Student: What is the target, and where does the binder sit?

Tutor: It is profilin-A, an actin-binding protein from Physarum polycephalum. A nanobody is modelled against the helices near its two termini. Every structure and change in binding here is predicted rather than measured.

Student: I number each chain sequentially, without an antibody scheme.

Target: SWQAYVDDQLVGTGHVIGAAIIGHDGNVWASKNLSLKAGEGAKIVNGFKDSASVLSGGIFVDGQKYLTIKADDKSIYGKKGAGGVVLVKTGQSVLIGHYNETIQPGQATTVVEKLADYLRENGY

Starting nanobody: QVQLVESGGGLVQAGGSLRLSCAASGFTIRTSVMAWFRRAPGKEREFVAAIRVYFDTTYYTDSVKGRFTISRDHAKNTVSLQMNSLRPEDTAVYYCARQRLFSDPSDEDEYDYWGQGTRVTVSA

Backbone model:
Amino acid sequence: SWQAYVDDQLVGTGHVIGAAIIGHDGNVWASKNLSLKAGEGAKIVNGFKDSASVLSGGIFVDGQKYLTIKADDKSIYGKKGAGGVVLVKTGQSVLIGHYNETIQPGQATTVVEKLADYLRENGY
Amino acid sequence: QVQLVESGGGLVQAGGSLRLSCAASGFTIRTSVMAWFRRAPGKEREFVAAIRVYFDTTYYTDSVKGRFTISRDHAKNTVSLQMNSLRPEDTAVYYCARQRLFSDPSDEDEYDYWGQGTRVTVSA
Repeated sequence: SWQAYVDDQLVGTGHVIGAAIIGHDGNVWASKNLSLKAGEGAKIVNGFKDSASVLSGGIFVDGQKYLTIKADDKSIYGKKGAGGVVLVKTGQSVLIGHYNETIQPGQATTVVEKLADYLRENGY
Repeated sequence: QVQLVESGGGLVQAGGSLRLSCAASGFTIRTSVMAWFRRAPGKEREFVAAIRVYFDTTYYTDSVKGRFTISRDHAKNTVSLQMNSLRPEDTAVYYCARQRLFSDPSDEDEYDYWGQGTRVTVSA
């Protein structure tokens, strides 16, 4: 199940405190400790099509604005204080990880990117 | 065209060892959950061991922990079950199985392909 991936491969690693998997239509497939607001899913998906816009305007996740520190067609990383978000696009989905000050940003990016690589290899 | 072919079964004395092999064709095991189940005479098929190949995470039923080891070989596209300290109650037909989208590794209904089985007999 998609919830098992959020639970085991994201939040269960201890390297993100909240996570979600969404489809390219912006609909949430599964989540834990992270609740996207109306319209946020679609804007997240569209952000991968327009890196310059999200680099200048930031990205919103769970009602919070993050300063975009990296954006390309596959990955968007946002910062807010000592915490941040990691957004990674696959063939059918977008993975979202949220971390706070207790987690090193590199640990969060590693676990989200690893699951994205797996999903891409598995046809997602 | 997906096939799972078990080998390595046979007759062995209690306390002995056997190594079972499962050759997979028609798919790569790399992104799969691969498992061994067994059916003892007059009993229902039961979970023995599983490996999430990509994540190298293993699961065992309690009665085989410390005695059985599941492993994989990416180059040969095979999964193996090393069975040590065998007991008469380990006597069964052993089946290899595949689960594509991870869920419950111990739930046989979550597996979509099964091998024909290999017989293991452990004499007193």

What does Tyr54Leu do in the binder's CDR2?

Tutor: It ranks lower, so the starting sequence remains the parent, the best design so far. Tyr54 lies against target Lys114 and Tyr118, while leucine yields no reliable pose. A flat ring probably suits that surface better.

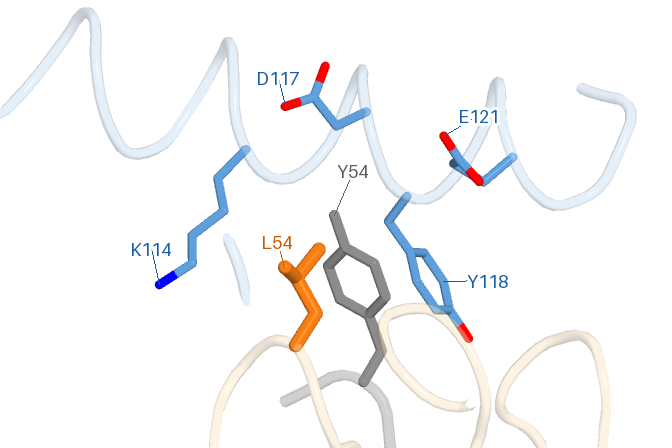
Tyr54Leu near target Lys114 and Tyr118, with the old side chain gray, the new orange and target residues blue. Dashes in these pictures mark polar contacts in a single prediction; some don't hold up in repeat predictions, and the text doesn't count them.

Student: And Phe55His, next door?

Tutor: The calculation strongly disfavors it, and Phe55 stays. Its ring contacts target Gln9, Lys114 and Tyr118, bridging both helices. Histidine leaves the placement uncertain, perhaps because it is smaller and more polar.

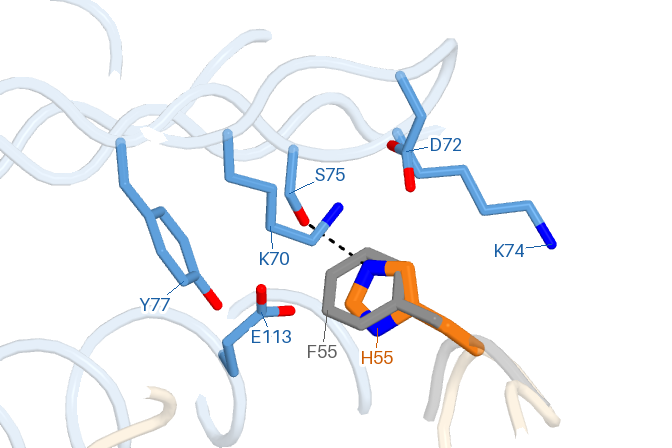
Phe55His, with the parent superposed on the new pose, near target Lys70, Asp72 and Tyr77.

Student: What about Thr31Met/Thr57Arg, in CDR1 and CDR2?

Tutor: This design ranks higher and becomes the parent. Met31 keeps threonine's backbone hydrogen bond to target Tyr118 and its packing against Tyr118 and Glu121, but not Asn122. Arg57 grazes target Asp8 and Gln9, where threonine had no stable contact.

Binder Tyr59 also gains a hydrogen bond to Asp8 and Phe55 reaches target Leu115, while binder Arg100 and Leu101 release target Asn122 and Trp2, respectively. This comparison cannot credit either substitution alone.

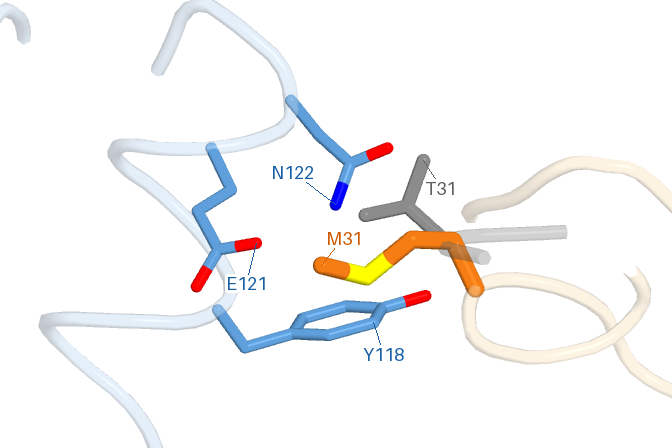
Thr31Met beside target Tyr118, Glu121 and Asn122.

Student: How does Glu110Arg, in CDR3, fare?

Tutor: It is predicted to weaken binding greatly and is dropped. Glu110 has no steady partner on the target and the variant has no dependable pose, so contacts don't explain this.

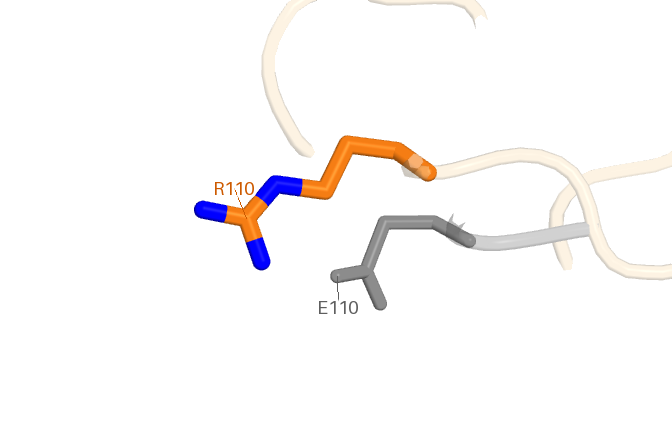
Glu110Arg, with no target residue close enough to draw.

Student: And Arg52Ala, in CDR2?

Tutor: The modelled interaction gets much stronger, and Ala52 is carried forward. Arginine rested against target Gln9, which alanine only brushes. Binder Tyr54 and Arg57 gain hydrogen bonds to the backbones of target Lys114 and Asp8, respectively, and binder Phe102 reaches Gln9, though Phe55 loses Lys114. Removing a long side chain apparently lets its neighbors settle in.

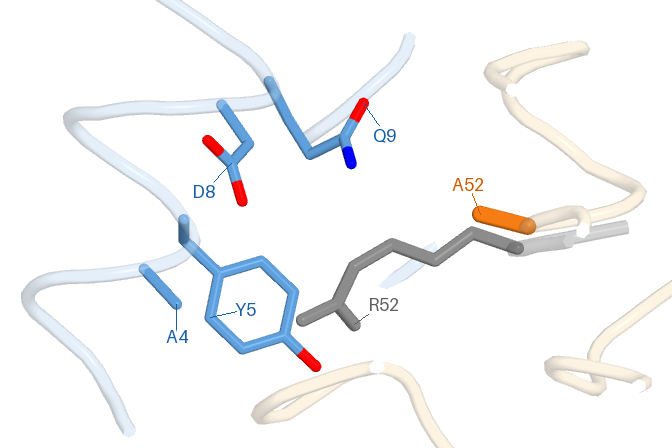
Arg52Ala with target Ala4, Tyr5, Asp8 and Gln9.

Student: What happens with Leu101Asn, in CDR3?

Tutor: It ranks far lower, so leucine stays. Leu101 leans on target Asn122, whereas asparagine merely skims Tyr5, Tyr118, Asn122 and Tyr124. Binder Tyr54, Tyr59 and Phe102 each lose a hydrogen bond, although Phe102 gains one with target Ser1. A polar amide probably suits this largely aromatic patch poorly.

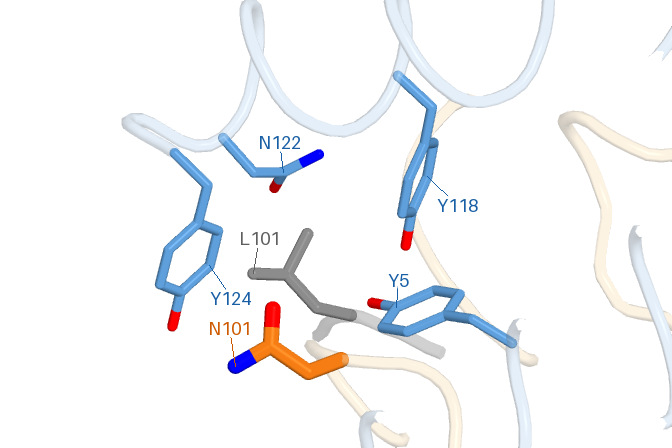
Leu101Asn among target Tyr5, Tyr118, Asn122 and Tyr124.

Student: And the adjacent Phe102Arg?

Tutor: That is expected to reduce affinity sharply, and the parent stands. Phe102 touches target Ala4, Tyr5, Asp8, Gln9 and Tyr118, and its backbone hydrogen-bonds to both tyrosines. Arginine gives no trustworthy pose; a flexible, charged chain presumably cannot fill the ring's place.

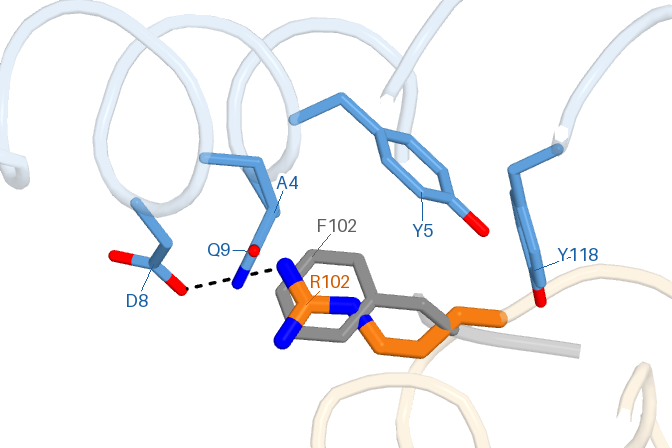
Phe102Arg with target Ala4, Tyr5, Asp8, Gln9 and Tyr118.

Student: Back in CDR2, what about Tyr54Ile?

Tutor: It is heavily disfavored by the calculation, and tyrosine is kept. In this parent, Tyr54 adds hydrogen bonding with target Lys114 to its packing against Lys114 and Tyr118. Isoleucine, like leucine, leaves the pose unresolved, suggesting that hydrophobicity alone is insufficient.

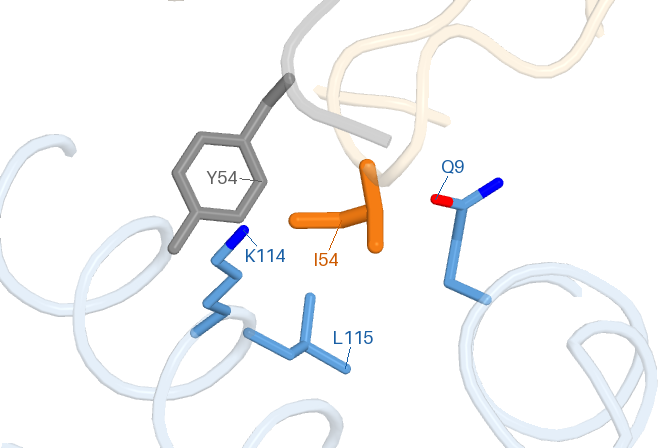
Tyr54Ile, with the parent superposed on the new pose, near target Gln9, Lys114 and Leu115.

Student: What does Met31Ser do in CDR1?

Tutor: It is predicted to strengthen binding, giving a new parent. Serine keeps the backbone hydrogen bond to target Tyr118 and sheds methionine's packing against Tyr118 and Glu121. That packing seems dispensable, though no new contact explains the gain.

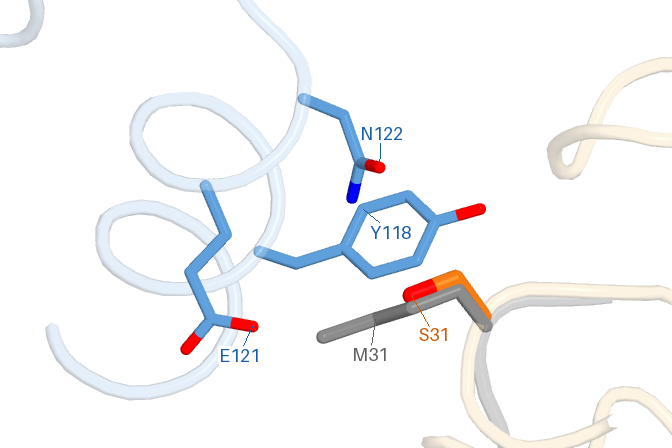
Met31Ser beside target Tyr118, Glu121 and Asn122.

Student: And Ser31His?

Tutor: The modelled interaction gets weaker, so serine remains. Histidine retains the backbone bond, contacts target Tyr118 and hydrogen-bonds to Glu121. However, binder Tyr54 loses a hydrogen bond to Lys114, and Arg57 and Tyr59 each lose a contact with Asp8. The local gains may come at the expense of CDR2's fit.

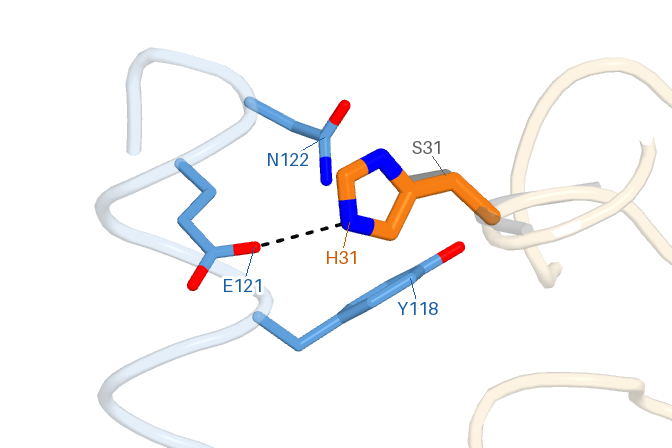
Ser31His beside target Tyr118, Glu121 and Asn122.

Student: How about Ala52Ser, in CDR2?

Tutor: This design ranks much lower and is set aside. Alanine only grazes target Gln9, and with serine the binder cannot be placed reliably. Burying an unpaired hydroxyl might be costly, but the contacts don't establish a cause.

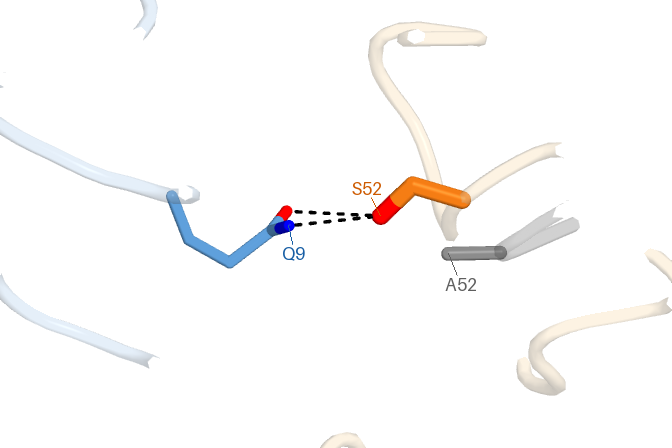
Ala52Ser next to target Gln9.

Student: And Tyr59His, further along CDR2?

Tutor: A large loss of affinity is expected, so Tyr59 stays. It hydrogen-bonds to target Asp8 and Gln9 and rests on Asp8. Histidine, which gives no convincing pose, may be too short to do the same.

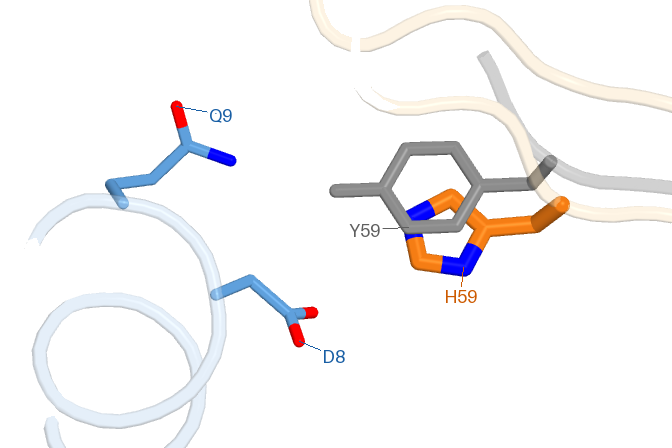
Tyr59His with target Asp8 and Gln9.

Student: What about Ser31Thr, restoring the starting residue in CDR1?

Tutor: Predicted binding is essentially unchanged, and the parent keeps serine. Threonine preserves the backbone bond to target Tyr118, and both it and binder Leu101 gain packing against that residue, without evident benefit. Since threonine matches serine, which outranks methionine, Thr57Arg probably drove the earlier paired gain, though the background differed.

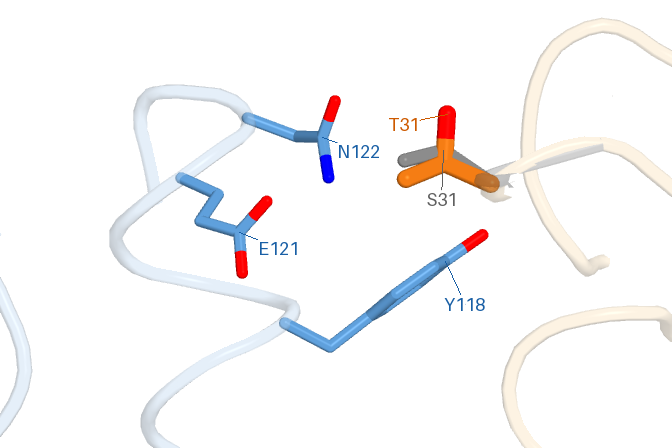
Ser31Thr beside target Tyr118, Glu121 and Asn122.

Student: And Tyr54Trp/Phe55Val, in CDR2?

Tutor: The pair ranks far lower and is not kept. Tyr54 engages target Lys114 and Tyr118, and Phe55 covers Gln9, Leu115 and Tyr118; their replacements have no credible pose. Tryptophan may be too bulky or valine too small, but their effects cannot be separated.

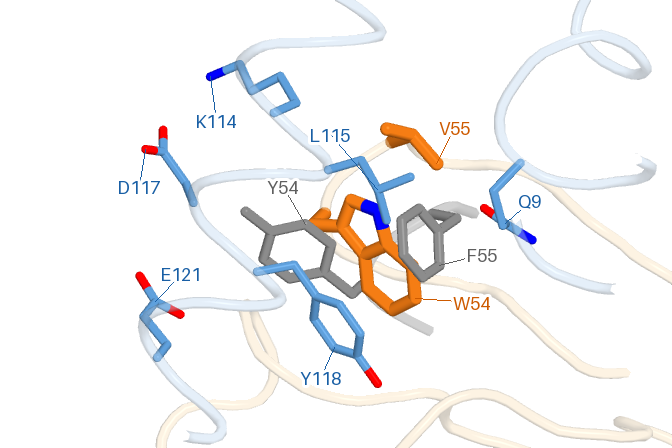
Tyr54Trp/Phe55Val near target Gln9, Lys114, Leu115 and Tyr118.

Student: Which design is best overall?

Tutor: Thr31Ser/Arg52Ala/Thr57Arg, which ranks far above the start and has a confidently predicted interface.

Its sequence: QVQLVESGGGLVQAGGSLRLSCAASGFTIRSSVMAWFRRAPGKEREFVAAIAVYFDRTYYTDSVKGRFTISRDHAKNTVSLQMNSLRPEDTAVYYCARQRLFSDPSDEDEYDYWGQGTRVTVSA

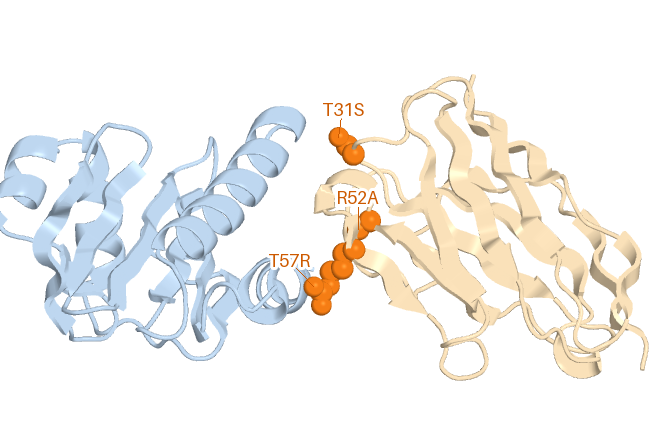
The final complex, target pale blue and binder pale orange, with the Thr31Ser/Arg52Ala/Thr57Arg side chains as orange spheres.

Student: What does this target want from a binder?

Tutor: The predictions favor an aromatic core of binder Tyr54, Phe55 and Phe102 around target Tyr118, with both phenylalanines spanning the two helices and nonpolar Leu101 alongside. Polar contacts surround it: binder Arg30 forms a salt bridge with target Glu121, Arg57 hydrogen-bonds to the backbone of target Asp8 and Gly12, and Tyr59 to target Asp8 and Gln9.

They also favor small residues at two binder positions: alanine at 52, and serine or threonine at 31, where the backbone makes the lasting contact. They argue against replacing the aromatics with aliphatic, charged or histidine side chains, putting serine at 52 or asparagine at 101, and reversing the charge of binder Glu110, even though it makes no steady contact with the target.